# Nanobody variants against a Paenibacillus DUF4183 domain-containing protein

The starting design is a 124-residue nanobody that sits across several strands and the adjoining loops of its target, a DUF4183 domain-containing protein from Paenibacillus. All structures and changes in binding described here come from computation, not experiment.

Target sequence: MRLKRKKRIRKTKHSGSLRILQAKTAVFVTFSDGIRRIYRNRDQDPSYGRVRIPDPRTVSYMNLFVNAVLQPSSVYRVSRGKLRLRSPELPEKGVPIMLQFVTILGKHSRGCRGRKTATTCRSPHKVR

Starting nanobody sequence: QVQLVESGGGLVQAGGSLRLSCAASGFTFDILSDAWFRRAPGKEREFVAAIRPSDGKTYYTDSVKGRFTISRDHAKNTVSLQMNSLRPEDTAVYYCARWVLTTVGGTISMSAYWGQGTRVTVSA

In silico complex, binder last:
């Protein structure tokens, strides 16, 4: 099986250094009480700012960490202003919960080819 | 290297007191929380107490409220658990835990570190 050659896009890189896309990160941080499955904006630990849980469609990707363990997407749901835990077992009381939001920003507006799924090139849909 | 080392465990009679200490070294990250957990023989590990370094807010499991006090010494980078009015059911191995925020490639993540534990035995 032979990979298809890319167009001459590589010719436009002949003069420059590597371009690195910028990433903007926000985190929602709270602590489990051992009982609740639903967390909202007001549950944010104020020491880490007053981050509002965004609509997932407005960020490039998100990750949930519970006790510093990355959770599979099947065990939680996010919507604007709300985190719902769906795992069979709840986190232990006092355990930190962090919802990470990453938005990939770039100077490559034209490179995002009509901004396939993002209004600001937050989802880099290159050759995948 | 990042390390948490507990001390202060031992044998004590019911009604007595102990003070556990957790010495932290090698941390250059933002500390999210310091905590104590315990594991009694034949049981799962359970939360005991936590403290947020940013504002000093504390959390306790119900069974230790009013008897245990968590505190943090910022200058010495230590976390302590003062345990008063000890009961036989407080018998356990006590673990110090620290959660930190890390940044790798512009992405904020969370990591957890645990000590090896210190044994507390409360005799009737």
């Amino acid at each position: 099986m032979r990979l298809k050659r890319k167009k001459r896009i590589r010719k436009t890189k002949h003069s420059g250094s590597l371009r690195i896309l910028q990433a903007k990160t926000a985190v929602f941080v709270t602590f489990s009480d051992g009982i609740r499955r639903i967390y909202r904006n007001r549950d944010q630990d104020p020491s880490y700012g007053r981050v509002r849980i965004p609509d997932p469609r407005t960020v490039s990707y998100m990750n949930l960490f519970v006790n510093a363990v990355l959770q599979p997407s099947s065990v939680y749901r996010v919507s604007r202003g709300k985190l719902r835990l769906r795992s069979p077992e709840l986190p232990e009381k006092g355990v930190p919960i962090m919802l990470q939001f990453v938005t990939i920003l770039g100077k490559h507006s034209r490179g995002c080819r009509g901004r396939k799924t993002a209004t600001t090139c937050r989802s880099p849909h290159k050759v995948r | 290297q990042v390390q948490l080392v507990e001390s202060g465990g031992g044998l004590v009679q019911a009604g007595g007191s102990l003070r556990l200490s957790c010495a932290a070294s090698g941390f250059t990250f933002d500390i999210l929380s310091d905590a104590w957990f315990r594991r009694a023989p034949g049981k799962e590990r359970e939360f005991v107490a936590a403290i947020r370094p940013s504002d000093g807010k504390t959390y306790y499991t119900d069974s230790v409220k009013g008897r245990f006090t968590i505190s943090r010494d910022h200058a010495k980078n230590t976390v302590s658990l003062q345990m008063n009015s000890l009961r036989p059911e407080d018998t356990a191995v006590y673990y110090c835990a620290r959660w930190v925020l890390t940044t790798v490639g512009g992405t904020i993540s969370m990591s957890a570190y645990w000590g090896q534990g210190t044994r507390v035995t409360v005799s009737a």

Numbering is sequential along each chain and follows no antibody scheme. The binder's CDR1 lies against target V29, F31, Y48 and P96, while CDR2 reaches target F31, D45 and S47. CDR3 stretches from the target loop bearing N67 and A68 to the strand bearing T25 and V27, and the framework meets target K93 and G94. Each mutant is compared with the parent sequence, meaning the best design up to that point. Replacements always refer to the binder.

## L32W + I108L

L32 in CDR1 rests against target V29, Y48 and P96. I108 in CDR3 contacts target T25 and V27 and has a backbone hydrogen bond to Q100. The mutant is far inferior by the score, and the model cannot place it reliably. Tryptophan may be too large for the space leucine fills, although either replacement could be responsible.

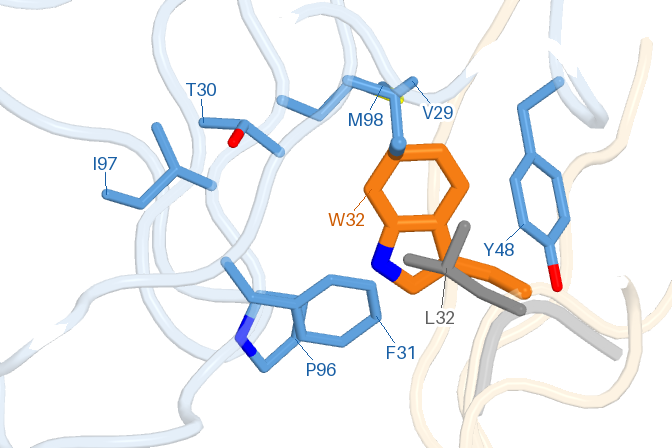
L32W near target V29, F31, Y48 and P96, with the old side chain in gray, the new one in orange and target residues in blue. The close-ups each come from a single predicted structure, whose polar contacts are dashed; the text goes by what most predictions agree on, which may be fewer bonds.

## L32K + I108L

The same CDR3 replacement now accompanies lysine in place of the leucine that faces target V29, Y48 and P96. This pair is predicted to be severely damaging, and no dependable binding geometry emerges. Burying a charge among hydrophobic side chains is a plausible cost, but the share due to I108L remains unknown.

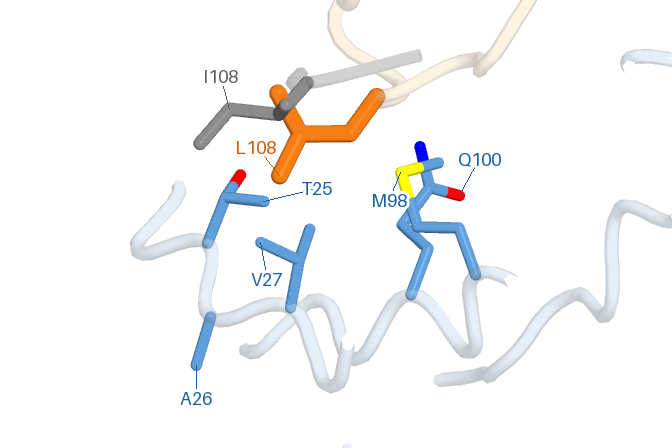
I108L, overlaid on the parent pose, beside target T25, V27 and Q100.

## L101G + S109R

Within CDR3, L101 leans on target Y48, and S109 only grazes target F65, M98 and Q100. The mutant is expected to be a much weaker binder. Its placement is uncertain, so any explanation is tentative: glycine removes a hydrophobic contact and may loosen the loop, while arginine may crowd the space around the serine.

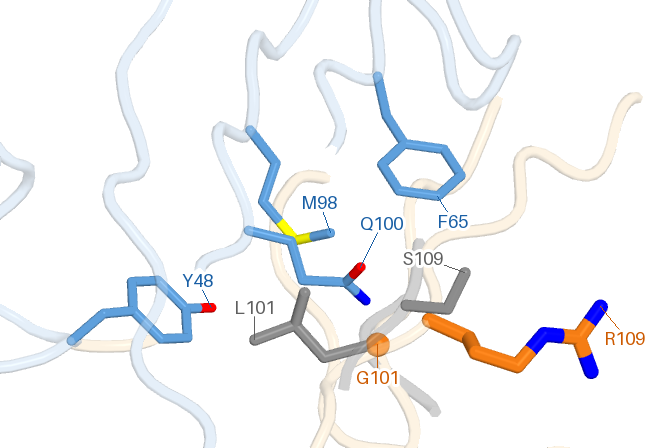
L101G and S109R on the parent pose, with target Y48, F65, M98 and Q100.

## L32F + M110I

This mutant alters both sides of the contact with target P96. Binder L32 also touches target V29 and Y48, and binder M110 touches target F65, A68 and M98. By the score it is greatly inferior, with no trustworthy model of the complex. Both replacements are hydrophobic, which suggests that shape matters: phenylalanine is bulkier than leucine, and branched isoleucine lacks the reach of methionine.

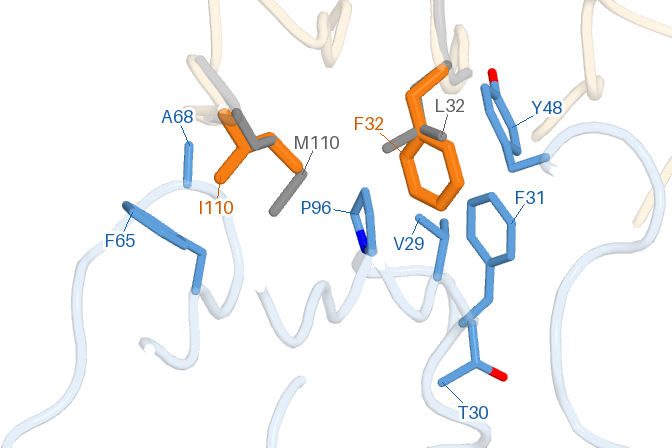
L32F and M110I superimposed on the parent pose, among target V29, Y48, F65, A68 and P96.

## L32G

Glycine removes the side chain that lies between target V29, Y48 and P96. This single replacement is predicted to be highly damaging and leaves the nanobody without a well-defined position. Leucine probably serves as a hydrophobic anchor, and glycine may also make CDR1 too flexible.

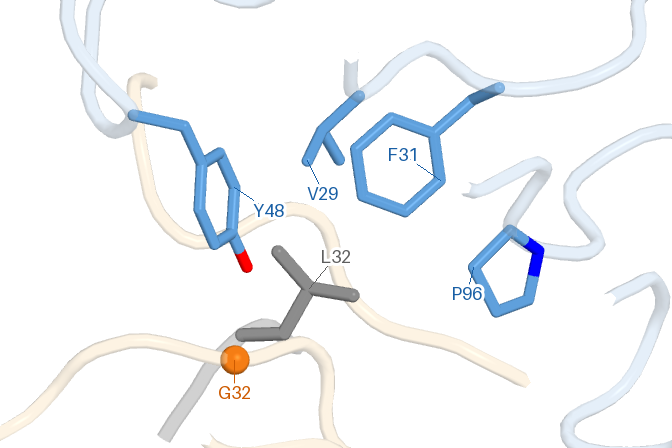
L32G with target V29, F31, Y48 and P96.

## W99T

W99 in CDR3 lies against target N67 and P96 and forms a hydrogen bond with N67. With threonine here, a far weaker binder is expected. No reliable contacts can be assigned, but the short side chain presumably cannot cover the surface spanned by the indole ring.

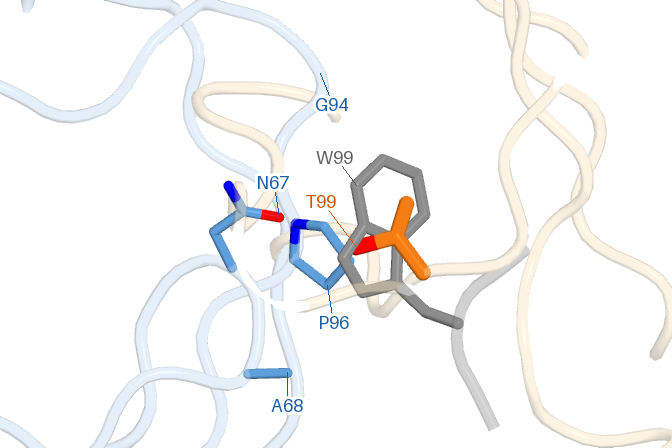
W99T laid onto the parent pose, near target N67, A68 and P96.

## R52V + I108T

R52 in CDR2 contacts target F31 and forms a salt bridge with target D45, while binder I108 sits on target T25 and V27. The mutant is superior by the score and becomes the parent sequence.

V52 keeps the contact with target F31 but has no salt bridge. T108 retains target V27 and the backbone hydrogen bond to Q100, while its packing against T25 lapses. These contacts do not explain the gain. Threonine may suit a partly exposed, extended stretch of CDR3, but this mutant does not separate the two effects.

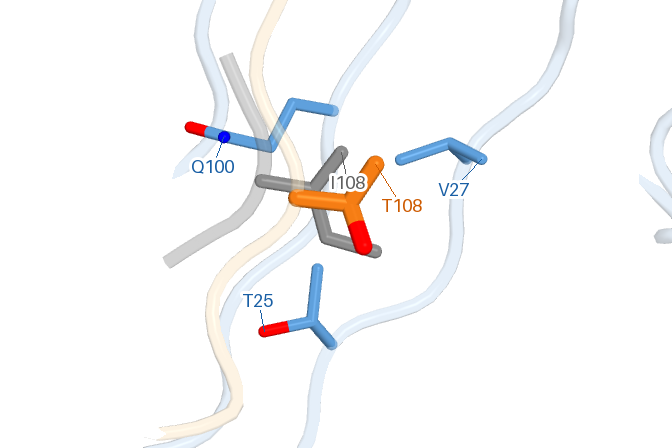
I108T beside target T25, V27 and Q100.

## D30N + L32Q

In the new parent sequence, D30 touches target Y48, and L32 sits among target F31, Y48 and P96. Placing amides at both positions is predicted to be very damaging, and the complex is no longer modelled with confidence. Glutamine is close to leucine in size, so its polarity is a likely problem, though D30N may contribute.

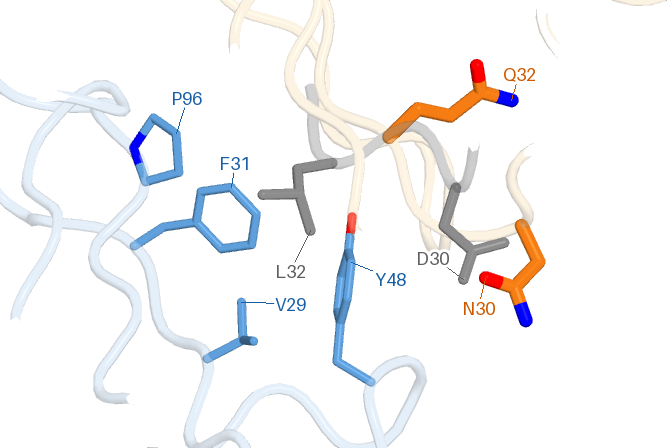
D30N and L32Q with target V29, F31, Y48 and P96.

## S33I + S111L

S33 in CDR1 lies against target F31, and S111 in CDR3 makes only a glancing contact with target A68. The score rates this mutant as far inferior. It has no credible docked arrangement, perhaps because one or both serines occupy spaces too tight for a large aliphatic group.

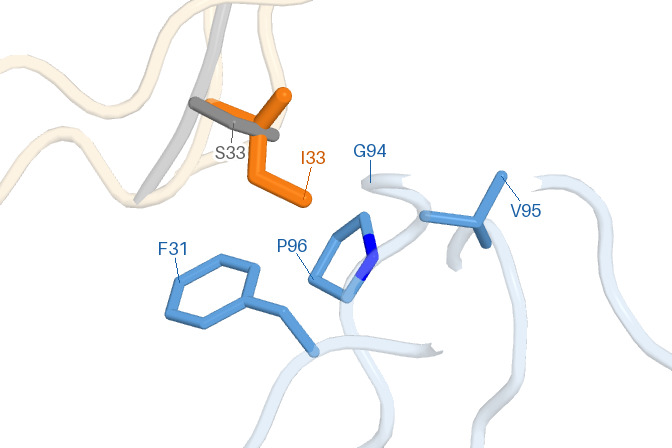
S33I placed on the parent pose, next to target F31, G94 and P96.

## S33V

Here the serine beside target F31 is replaced alone, by valine. The result is expected to be a much weaker binder, and its orientation on the target is unresolved. Position 33 appears to need a small or polar side chain, so isoleucine there could have been enough to account for the preceding result.

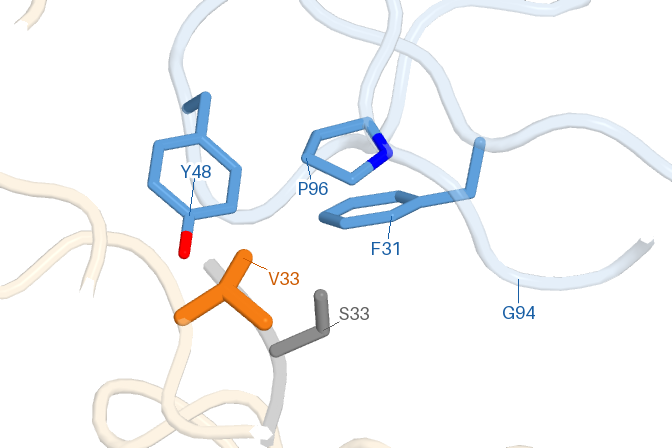
S33V near target F31, Y48, G94 and P96.

## S54R + Y59F + M110L

In CDR2, S54 forms a hydrogen bond with target D45, and Y59 covers target K93 and G94. Binder M110 is surrounded by target F65, A68, P96, I97 and M98. Together the replacements are predicted to be strongly damaging, and no reliable interface remains to inspect. Arginine may crowd the target loop, or leucine may fit the methionine site poorly. The loss of the tyrosine hydroxyl could also matter.

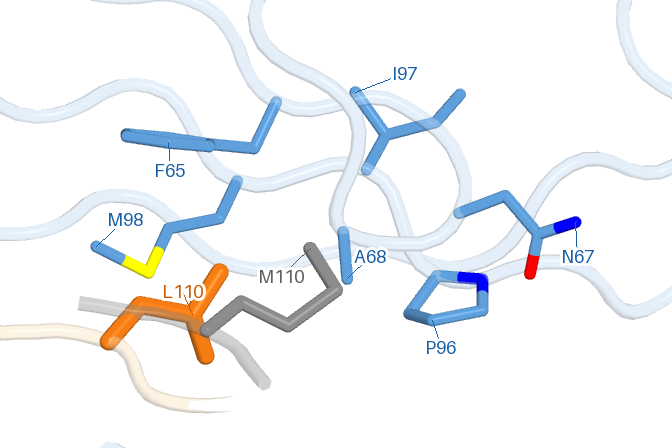
M110L among target F65, A68, P96, I97 and M98.

## A50L + W99M + S109L

Binder A50 lightly brushes target K93 and G94, as binder S109 does target M98 and Q100. W99 provides the ring against target N67 and P96. This mutant is inferior by a wide margin in the score and cannot be positioned with any certainty. Loss of the ring would agree with the W99T result, although either added leucine might also clash.

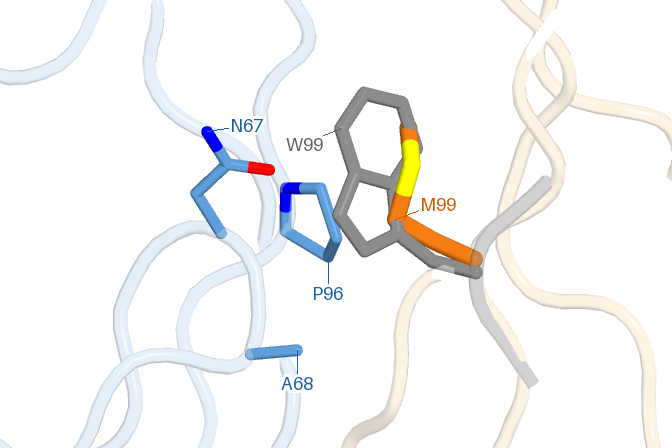
W99M overlaid on the parent pose, with target N67, A68 and P96.

## D30R + P53G + W99F

Binder D30 touches target Y48, P53 has no persistent target contact, and W99 both contacts target P96 and hydrogen bonds to N67. The combination is predicted to be advantageous, and all three replacements are carried forward.

R30 stays against target Y48 and adds a hydrogen bond to the backbone of target S47. G53 only skims target F31, D45 and Y48. F99 gives up the hydrogen bond but covers target N67, A68 and P96. Nearby, binder V52 gains a contact with target G94, and binder S54 a hydrogen bond to target S47. Aromatic packing seems more important than hydrogen bonding at position 99, but no single replacement can be credited.

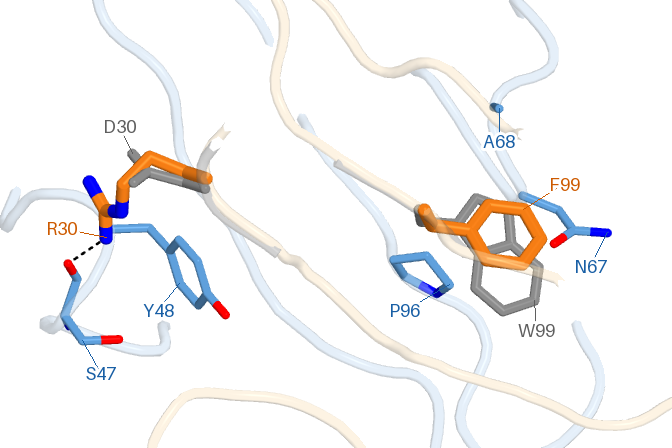
D30R and W99F with target S47, Y48, N67, A68 and P96.

## V104S

V104 lies in CDR3 and makes no lasting contact with the target. Serine is predicted to be tolerated, with about the same result as valine, and the parent sequence is retained. S104 also stays clear of the target, which probably explains the indifference. Elsewhere, binder S54 shifts from target S47 to Y48, and binder V52 and Y60 lose their contacts with target G94 and K93, respectively.

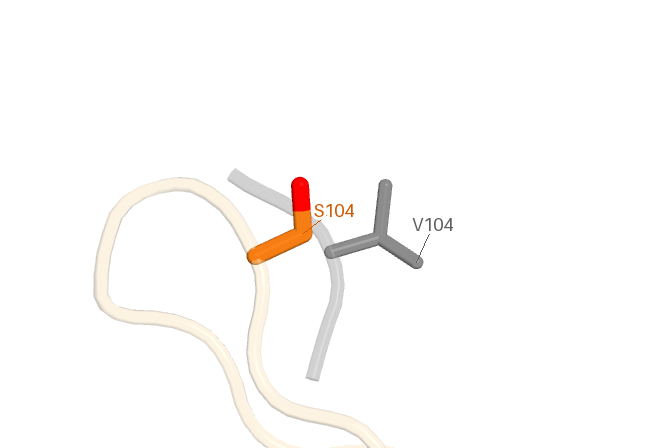
V104S, with no target residue close enough to be drawn.

## V52R

V52 touches target F31 and G94, and this replacement restores the starting arginine. The mutant is expected to be a stronger binder and takes over as the parent sequence.

R52 rests on target F31 without regaining the salt bridge to D45. Binder S54 and Y60 change as they do in the neutral V104S mutant, so those shifts are unlikely to explain the gain. The longer side chain may simply cover the aromatic ring better. The result also hints that I108T drove the improvement in R52V + I108T, although the surrounding sequence has since changed.

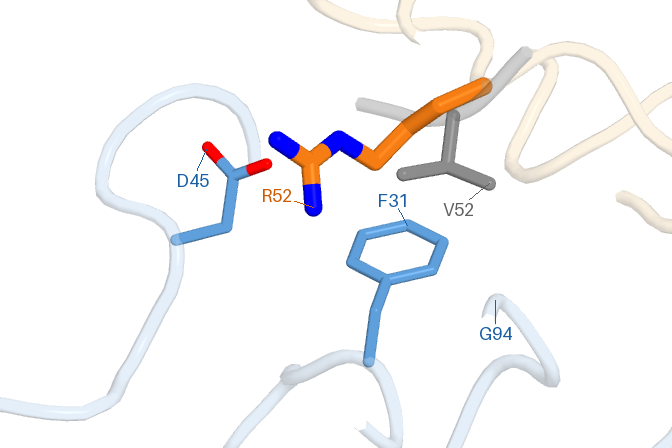
V52R beside target F31, D45 and G94.

## Y59Q + F99H + S111T

Binder Y59 lies over target K93 and G94, binder F99 covers target N67, A68 and P96, and S111 just reaches target A68. The mutant is inferior by the score and is set aside.

Q59 and H99 keep those neighbours and add hydrogen bonds to the target's G94 backbone and N67, respectively, while T111 remains marginal. Binder F47 gains contacts with target E92 and K93, but binder L101 loses target V29 and M110 loses target N67. The new hydrogen bonds may not repay the cost of stripping water from more polar side chains.

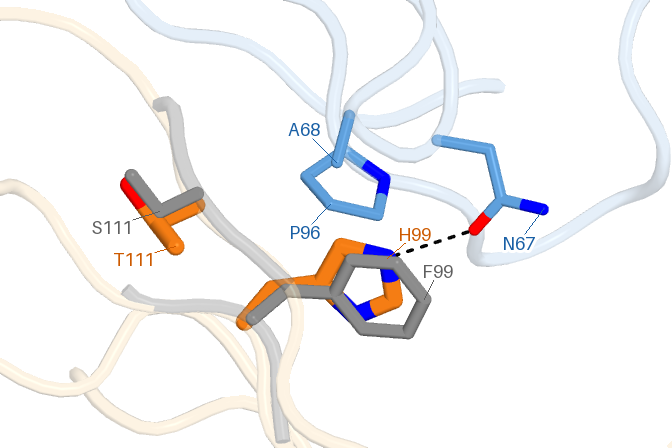
F99H and S111T near target N67, A68 and P96.

## G53W + T107I

Both positions are peripheral: G53 grazes target Y48, and T107 lightly touches target A23, T25 and Q100. The pair is predicted to be advantageous and enters the parent sequence.

I107 now packs against target A23, and binder S109 gains a hydrogen bond to target Q100. W53 still makes little contact with target Y48, and binder S54 loses its hold on that residue. A closer fit of CDR3 along the target strands is a plausible explanation, since isoleucine is hydrophobic and favors an extended backbone. An effect of tryptophan on the shape of CDR2 cannot be excluded.

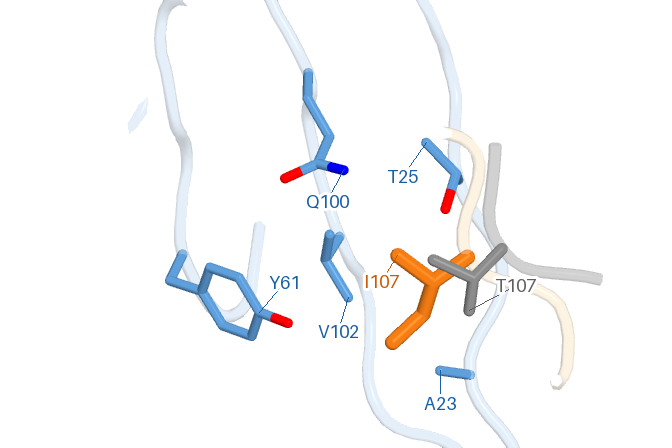
T107I with target A23, T25, Y61, Q100 and V102.

## L101M + G106A + I107N

In CDR3, L101 contacts target Y48 and M98, G106 pairs its backbone with that of target T25, and I107 rests on target A23. A weaker binder is expected from this mutant, so the parent sequence stands.

M101 keeps the same partners. A106 touches target A23 and retains hydrogen bonding to T25, but loses the backbone-to-backbone bond. N107 exchanges its packing for a hydrogen bond to target Q100. In addition, binder T108 loses its contacts with target T25, and binder S109 its bond to target Q100. The pattern suggests that this stretch of CDR3 aligns less well with the target strand.

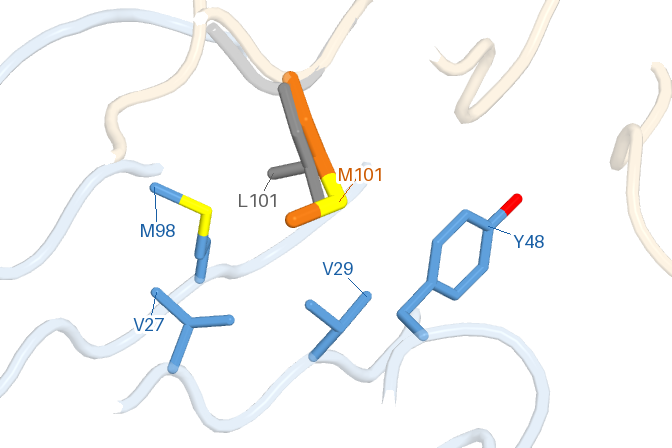
L101M among target V27, V29, Y48 and M98.

## The final design and what the target favors

The best design overall is the G53W + T107I mutant, which is far superior to the starting design by the score. It differs from the start by D30R + P53W + W99F + T107I + I108T, and its interface is modelled with confidence.

Final nanobody sequence: QVQLVESGGGLVQAGGSLRLSCAASGFTFRILSDAWFRRAPGKEREFVAAIRWSDGKTYYTDSVKGRFTISRDHAKNTVSLQMNSLRPEDTAVYYCARFVLTTVGGITSMSAYWGQGTRVTVSA

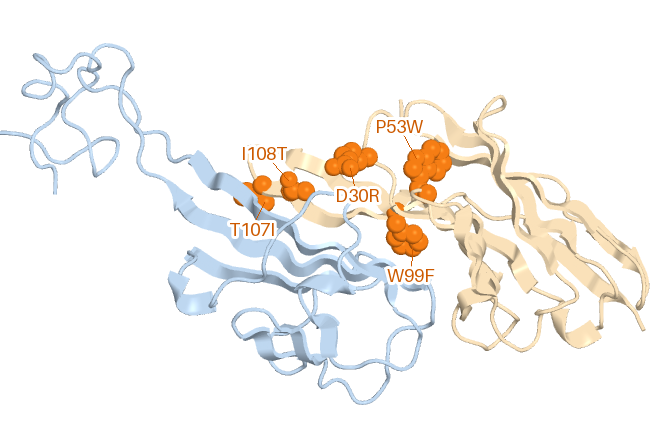
The whole final complex, with the target in pale blue, the binder in pale orange and side chains that differ from the start as orange spheres.

The predictions favor a closely fitted hydrophobic centre around target P96. The binder supplies leucine at 32 against target F31 and Y48, a hydrophobic aromatic ring at 99 beside target N67, and methionine at 110 between target F65 and M98. Serine at 33 and arginine at 52 are preferred next to target F31. Single replacements support the choices at 32, 33, 52 and 99, whereas the case for M110, L101 and Y59 rests on combined mutants.

At the edges, the predictions favor a CDR3 segment that follows the target strands, with glycine at 106 bonded to target T25, isoleucine at 107 on target A23, and the small polar T108 and S109 bonded to target Q100. Arginine at 30 can reach the backbone of target S47, while framework Y60 and D62 engage target K93 through a backbone hydrogen bond and a salt bridge. Position 104 accepts either valine or serine.

The predictions argue against a bulkier, polar or absent side chain at 32, branching at 33, loss of the ring at 99, and disruption of the backbone pairing with target T25. An added hydrogen bond is not expected to ensure stronger binding when it comes at the expense of a well-fitted hydrophobic side chain.